The target is a DUF3006 domain-containing protein from Halanaerobium, possibly just one domain of it: MLVTVDKIEKGIAKLLIRPAEKESFTIPVQELPEKVIEGSILKLKFEQAAAEKNSAEKRVSSLLDRLQNKSKQ

The starting antibody Fv, numbered sequentially along each chain, is: VH: QVQLKESGPGLVQPSQTLSLTCTVSGFSLTDYHVNWVRQATGRGLEWMGGVKDDGSTVYNSALKSRLTITRDTSKSQVFLKMHSLQSEDTATYYCARQPKAAKPKIPVLKAWGQGTTVTVSS VL: DIQMTQSPASLSASLGETVTIECRASEDIKGFLAWYQQKPGKSPQLLIYNADLLMTGVPSRFSGSGSGTQYSLKINSLQSEDVASYFCQHAYNDKMTFGGGTKLELK

Here is the predicted structure of the unmutated complex.
Amino acid sequence: MLVTVDKIEKGIAKLLIRPAEKESFTIPVQELPEKVIEGSILKLKFEQAAAEKNSAEKRVSSLLDRLQNKSKQ
Amino acid sequence: QVQLKESGPGLVQPSQTLSLTCTVSGFSLTDYHVNWVRQATGRGLEWMGGVKDDGSTVYNSALKSRLTITRDTSKSQVFLKMHSLQSEDTATYYCARQPKAAKPKIPVLKAWGQGTTVTVSS
Amino acid sequence: DIQMTQSPASLSASLGETVTIECRASEDIKGFLAWYQQKPGKSPQLLIYNADLLMTGVPSRFSGSGSGTQYSLKINSLQSEDVASYFCQHAYNDKMTFGGGTKLELK
């Protein structure tokens, strides 16, 4: 999802949902990446937070996460 | 809607003092930095100076001896005064605003006025 | 003070061509460079900041690149509305410096 940074005021950024820019929401500036100004275009990605599972599932999830992080380095 | 508009005399004589006004709307001068930039016909952009959100000023070293920038936050106006005008001061004068940055500060000029042309002629 | 040198000073190109405009800093500016477009009779408009980050409303055929002392603005598939002067800009301690500009014209 692409958003436009519309305004930054008192540590809060107003984000417009592209392309129509008719809907908006706010986020604290500490949640934004570096080099963001009013007028920046950002890509938002939502990922489902997996709940922790029993020990076997945790071990498998942990291994997959380590393998994925290693390949991204 | 953010707007900046420059105003002042179009024609001035050499050795006189230039007085320009930048009237802003859609934001508070206590929240944003505003700068002055000029452009002589057929030449590049020259940053002149600016006033910060806290009211402090910064100037181009080449112009500092004859340039004063002030503001009136209650009237949403920024002022430029430049003494001892010469023909080389013939230019279009712009005021422009820096955008807010999340981190770190990024001094660029996003919102610009339309400019006002000043001719220095005898 | 940091000096910004643009090249070329003027450039003629045909519609659909790719053009590149260069900007050189007198010392390492660590990617803190902006590009502006000024169409004839208009105010400058910010295109790119931090060397390669596009502003909202800027067509994707514009791109920036570079590091250290050497930076470029690239326009892919030149269109008639791209006829303008282009300026690079750096800032240090709230003082701003513009390059000398590049005037882009159609052949």

All structures and binding effects here are computational predictions, not experimental measurements.

Q: Round 1 takes the starting design as the baseline, the best so far. Heavy-chain I106, in CDR-H3, rests against target loop residues K35 and I37. What does the mutation I to R at position 106 do?

A: The variant is predicted to bind far more weakly, and no reliable pose emerges. Arginine probably fails to replace the hydrophobic contact with I37 and brings positive charge near K35.

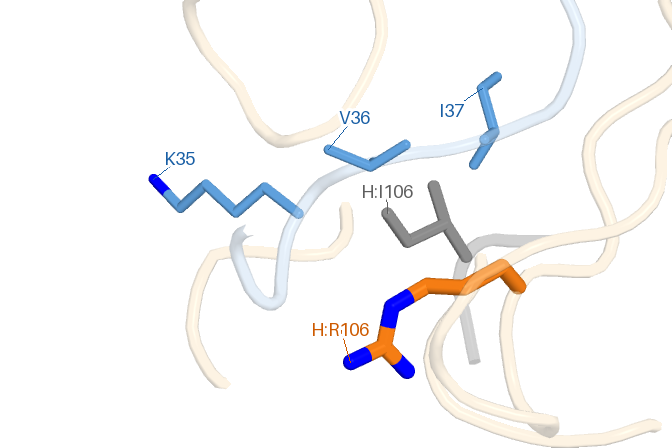
Heavy-chain I to R at position 106 with target K35, V36 and I37, showing the old side chain in gray, the new in orange and target residues in blue. Throughout, dashed lines are the polar contacts of just the one model drawn; a bond that most other predictions lack is treated as absent in the text.

Q: Light-chain Y49, a framework residue, lies against target I37 and hydrogen-bonds to S40 and the K35 backbone. How does Y to R at position 49 fare in round 2?

A: It underperforms badly in silico, leaving the pose uncertain. A flexible, charged side chain is likely a poor substitute for a flat ring against I37.

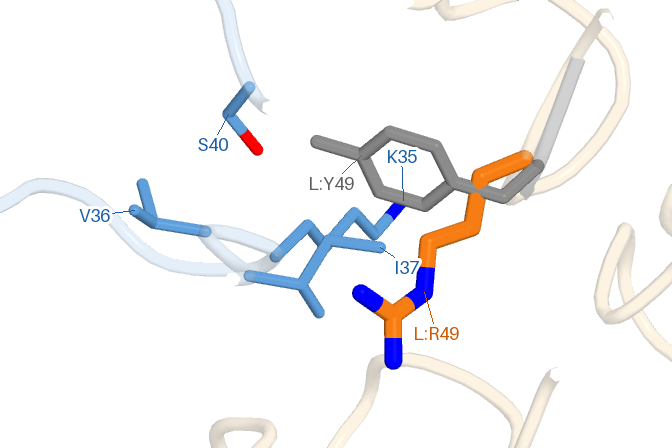
Light-chain Y to R at position 49, overlaid on the earlier pose, with target K35, V36, I37 and S40.

Q: Round 3 tries M to W at position 55 of the light chain, in CDR-L2, where methionine contacts target I37 and G39. What follows?

A: Predicted affinity is much lower, and the complex cannot be modelled with confidence. Tryptophan is also hydrophobic, but its rigid rings may not fit where methionine can bend.

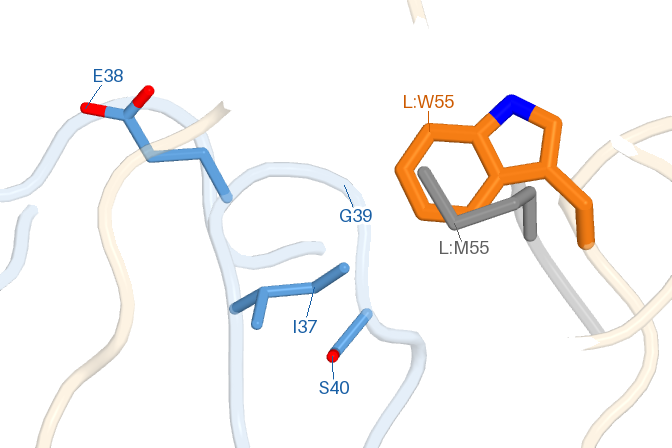
Light-chain M to W at position 55 with target I37, E38, G39 and S40.

Q: Heavy-chain R97, in CDR-H3, forms a salt bridge with target E38. What happens in round 4, with R to Y at position 97?

A: The design is predicted to bind worse and has no dependable pose. Neutral tyrosine cannot form a salt bridge, which probably leaves the charge of E38 less well compensated.

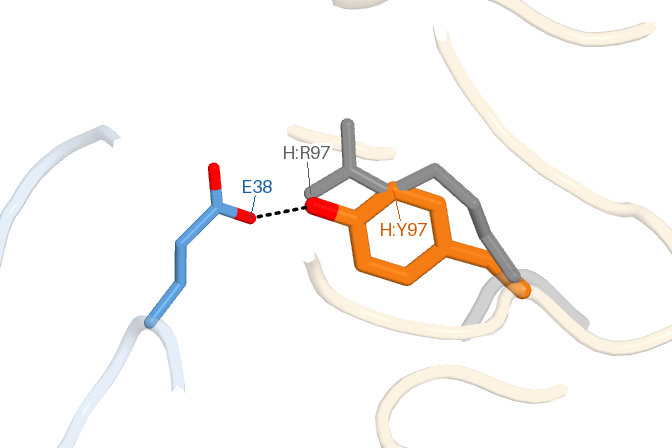
Heavy-chain R to Y at position 97 with target E38.

Q: Heavy-chain V108, in CDR-H3, only grazes target I37. What comes of V to I at position 108 in round 5?

A: Predicted affinity is lower, and the placement on the target is unclear. The extra carbon might crowd the loop, but so light a contact does not explain the result.

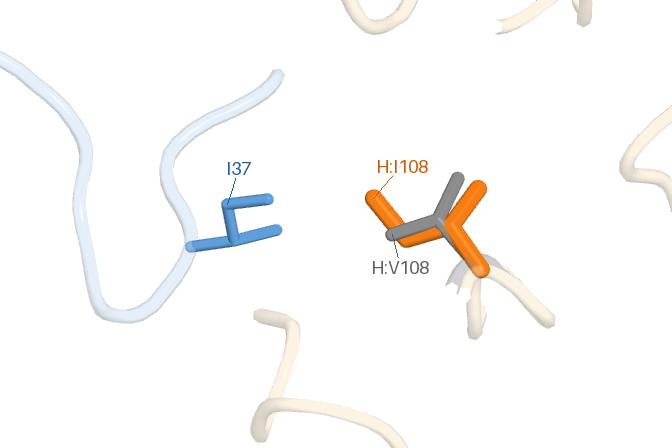
Heavy-chain V to I at position 108, overlaid on the earlier pose, with target I37.

Q: Heavy-chain K100, in CDR-H3, sits against target I8 and E38 and hydrogen-bonds to E38 through its backbone. How does K to N at position 100 compare in round 6?

A: It outperforms the baseline in silico and replaces it. N100 keeps those contacts and adds a hydrogen bond to the backbone of target I8. Heavy-chain Y32 now touches and hydrogen-bonds to target E9, and heavy-chain D31 gains a salt bridge with target K10. Heavy-chain A102 loses target V29, and light-chain Y49 loses its bond to the target K35 backbone. The short amide may help seat CDR-H1 against the strand carrying I8 and E9.

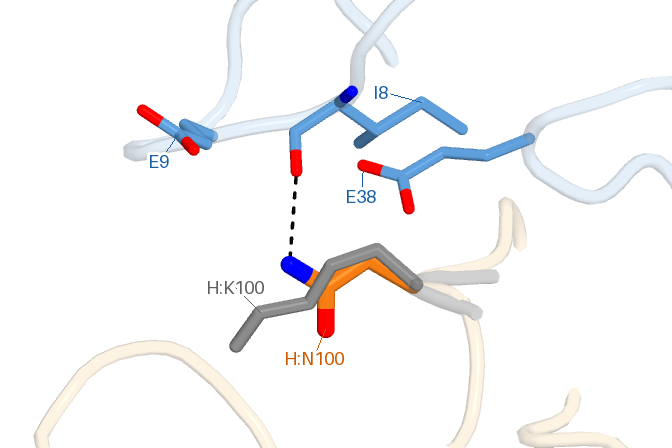
Heavy-chain K to N at position 100 with target I8, E9 and E38.

Q: Round 7 makes the mutation K to R at position 110 of the heavy chain, in CDR-H3, where lysine leans on target E38. What is the effect?

A: This variant is predicted to bind much more tightly and becomes the baseline. R110 hydrogen-bonds to the E38 backbone, while light-chain Y49 takes over from light-chain N50 in bonding to the target K35 backbone. Arginine keeps the positive charge near E38, and its longer reach and broad hydrogen-bonding tip probably suit this spot.

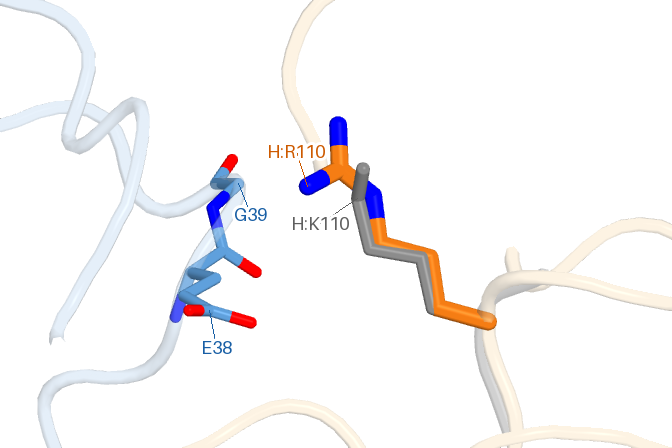
Heavy-chain K to R at position 110 with target E38 and G39.

Q: In the baseline, heavy-chain A101 of CDR-H3 touches target I37. What does round 8 show for A to S at position 101?

A: The mutant is predicted to bind far worse. S101 makes no consistent contact with the target. A hydroxyl may be unwelcome beside hydrophobic I37, or may disturb the shape of CDR-H3.

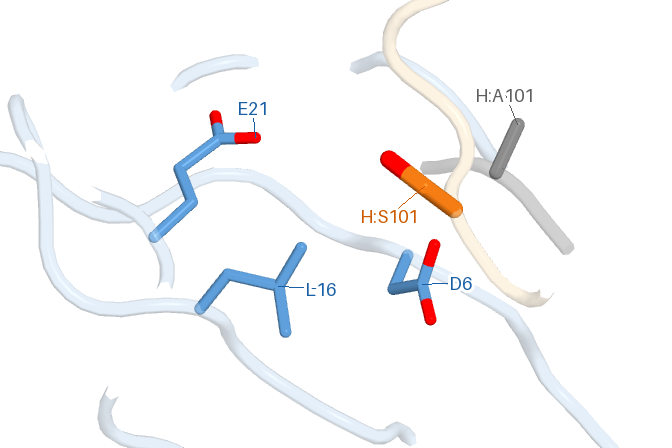
Heavy-chain A to S at position 101, with the old binder overlaid on the new pose and target D6, L16 and E21 drawn.

Q: Light-chain L53, in CDR-L2, just brushes target K35. How does L to I at position 53 do in round 9?

A: Predicted affinity is about the same, and the baseline stays. I53 has no lasting target contact, so this position appears peripheral. Light-chain Y49 gains a hydrogen bond to the target I37 backbone, while heavy-chain R110 loses its bond to the target E38 backbone. That bond alone may therefore not account for the benefit of arginine.

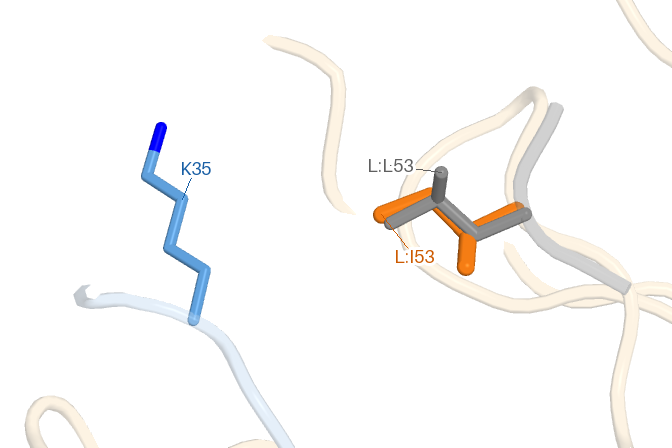
Light-chain L to I at position 53 with target K35.

Q: Heavy-chain P104, in CDR-H3, lies against target K35. What happens with P to I at position 104 in round 10?

A: The design is predicted to bind better and is carried forward as the baseline. I104 rests on target E34 instead. In the heavy chain, A102 gains packing against target V29 and V36, and K103 trades its backbone bond with target K35 for a hydrogen bond to the Q30 backbone. Heavy-chain A101 leaves target I37, so that contact seems dispensable in itself. Removing proline's constraint probably lets the loop settle toward the short target helix holding V29 and Q30.

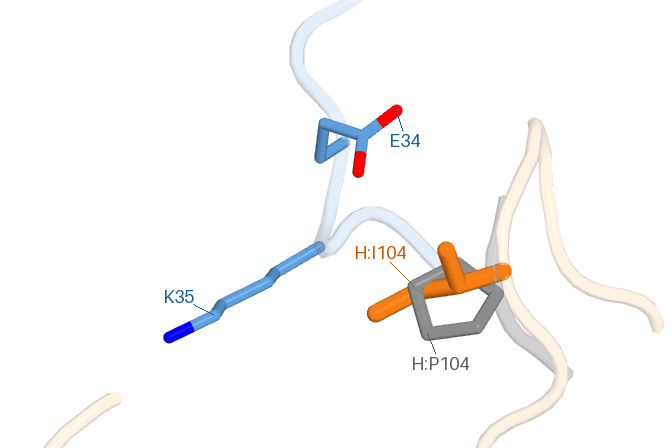
Heavy-chain P to I at position 104 with target E34 and K35.

Q: Round 11 tests L to I at position 54 of the light chain, in CDR-L2, where leucine makes only glancing contact with target I41. What results?

A: The variant is level with the baseline in silico and is not kept. I54 is just as marginal against I41, so the branching of this side chain seems to matter little.

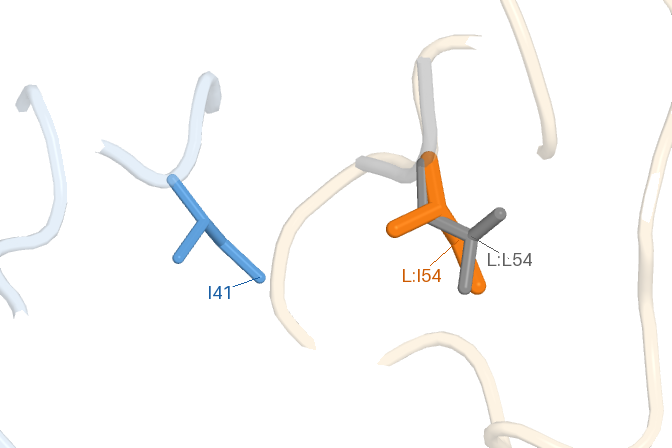
Light-chain L to I at position 54 with target I41.

Q: Heavy-chain R110 hydrogen-bonds to the backbone of target E38. What does R to D at position 110 do in round 12?

A: Predicted affinity is far lower, with no trustworthy pose. Aspartate is short, cannot donate that hydrogen bond and likely repels E38, whereas lysine and arginine both offer length and the opposite charge.

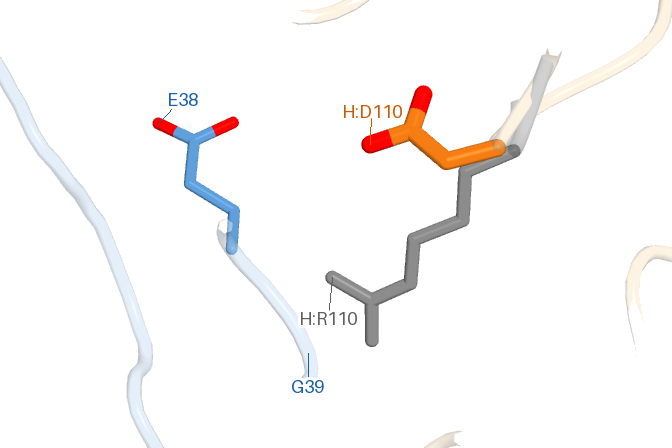
Heavy-chain R to D at position 110, overlaid on the earlier pose, with target E38 and G39.

Q: Heavy-chain N100 nestles against target I8 and E38 and hydrogen-bonds to both. How does N to G at position 100 fare in round 13?

A: It is predicted to bind more weakly. G100 keeps the backbone bonding to E38 but loses the packing and the bond to I8. Heavy-chain Y32 also loses target E9, and heavy-chain P99 no longer presses on E38. The asparagine side chain apparently supports neighbouring contacts as well as its own.

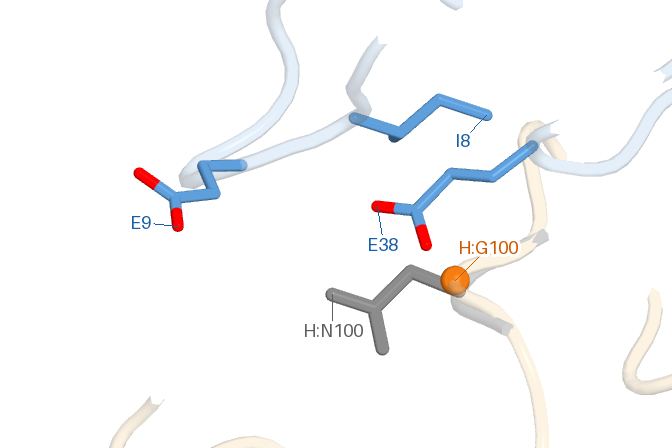
Heavy-chain N to G at position 100 with target I8, E9 and E38.

Q: Heavy-chain P99, in CDR-H3, fits against target I37 and E38. What follows from P to S at position 99 in round 14?

A: The mutant underperforms by a wide margin in silico. S99 loses I37 and scarcely reaches E38. The proline ring likely supplies both a nonpolar surface and a rigid backbone here, and serine offers neither.

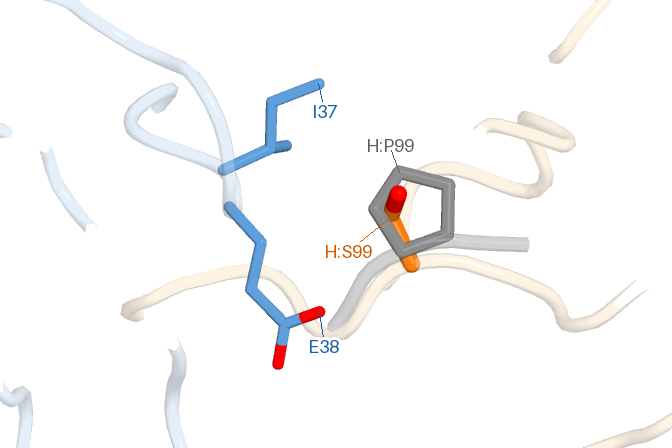
Heavy-chain P to S at position 99 with target I37 and E38.

Q: Round 15 tries N to S at position 100 of the heavy chain, where asparagine contacts and hydrogen-bonds to target I8 and E38. How does it compare?

A: It is predicted to bind much worse, although S100 makes the same direct contacts. Heavy-chain Y32 loses target E9, and heavy-chain D31 moves away from the like charge of E9. Of the residues tried here, only asparagine comes with the Y32–E9 contact, which may be part of its advantage. The contacts do not explain why serine fares worse than glycine.

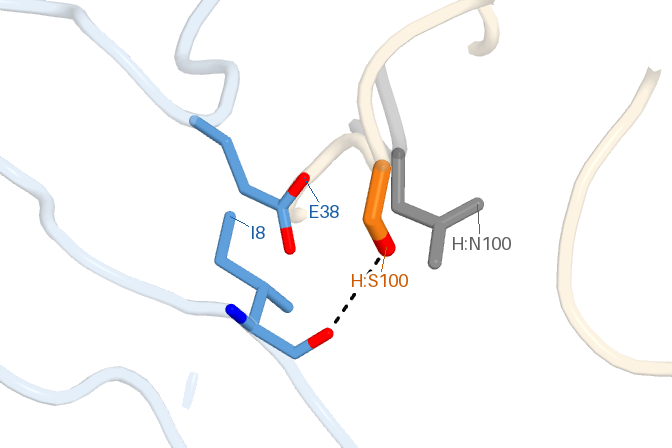
Heavy-chain N to S at position 100, with the old binder overlaid on the new pose and target I8 and E38 drawn.

Q: Light-chain Y49 covers target I37 and hydrogen-bonds to S40 and the K35 backbone. What does Y to F at position 49 do in round 16?

A: Predicted affinity is essentially unchanged, and the baseline keeps tyrosine. F49 still lies on I37 but makes no hydrogen bonds to the target. Together with the arginine result, this suggests that the ring matters more than the hydroxyl.

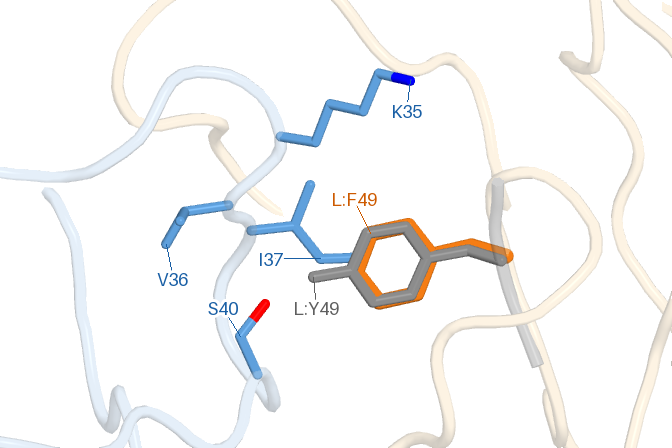
Light-chain Y to F at position 49 with target K35, V36, I37 and S40.

The best design overall carries three heavy-chain mutations: K to N at position 100, P to I at position 104 and K to R at position 110. It has a confidently modelled interface and is predicted to bind far more tightly than the starting design.

Its sequence is: VH: QVQLKESGPGLVQPSQTLSLTCTVSGFSLTDYHVNWVRQATGRGLEWMGGVKDDGSTVYNSALKSRLTITRDTSKSQVFLKMHSLQSEDTATYYCARQPNAAKIKIPVLRAWGQGTTVTVSS VL: DIQMTQSPASLSASLGETVTIECRASEDIKGFLAWYQQKPGKSPQLLIYNADLLMTGVPSRFSGSGSGTQYSLKINSLQSEDVASYFCQHAYNDKMTFGGGTKLELK

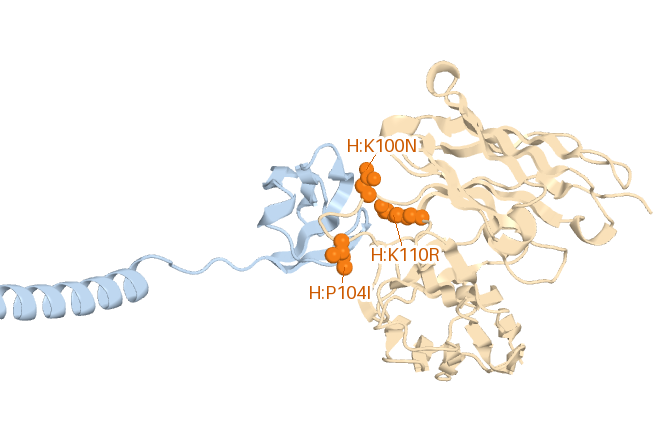
The whole final complex, with the target in pale blue, the binder in pale orange and the side chains that differ from the start as orange spheres.

The predictions favor a binder that grips the target loop from E34 to E38 and its neighbouring strands. Target I37 wants well-fitted nonpolar surfaces, supplied by heavy-chain P99 and I106, light-chain M55 and an aromatic ring at light-chain position 49. Target E38 wants positive partners, with arginine favored at heavy-chain positions 97 and 110. Asparagine is preferred at heavy-chain position 100, bridging target I8 and E38 while heavy-chain Y32 meets E9. Isoleucine is favored over proline at heavy-chain position 104, beside target E34. Light-chain T56 also holds target T4, R18, G39 and I41, though no mutation tests it.

The predictions discourage arginine in place of the nonpolar contacts on I37, and extra bulk at light-chain position 55 or heavy-chain position 108. In the heavy chain, they also weigh against negative charge at position 110, glycine at 100 and serine at 99, 100 or 101. Swapping leucine for isoleucine at the rim, at light-chain position 53 or 54, is expected to change little.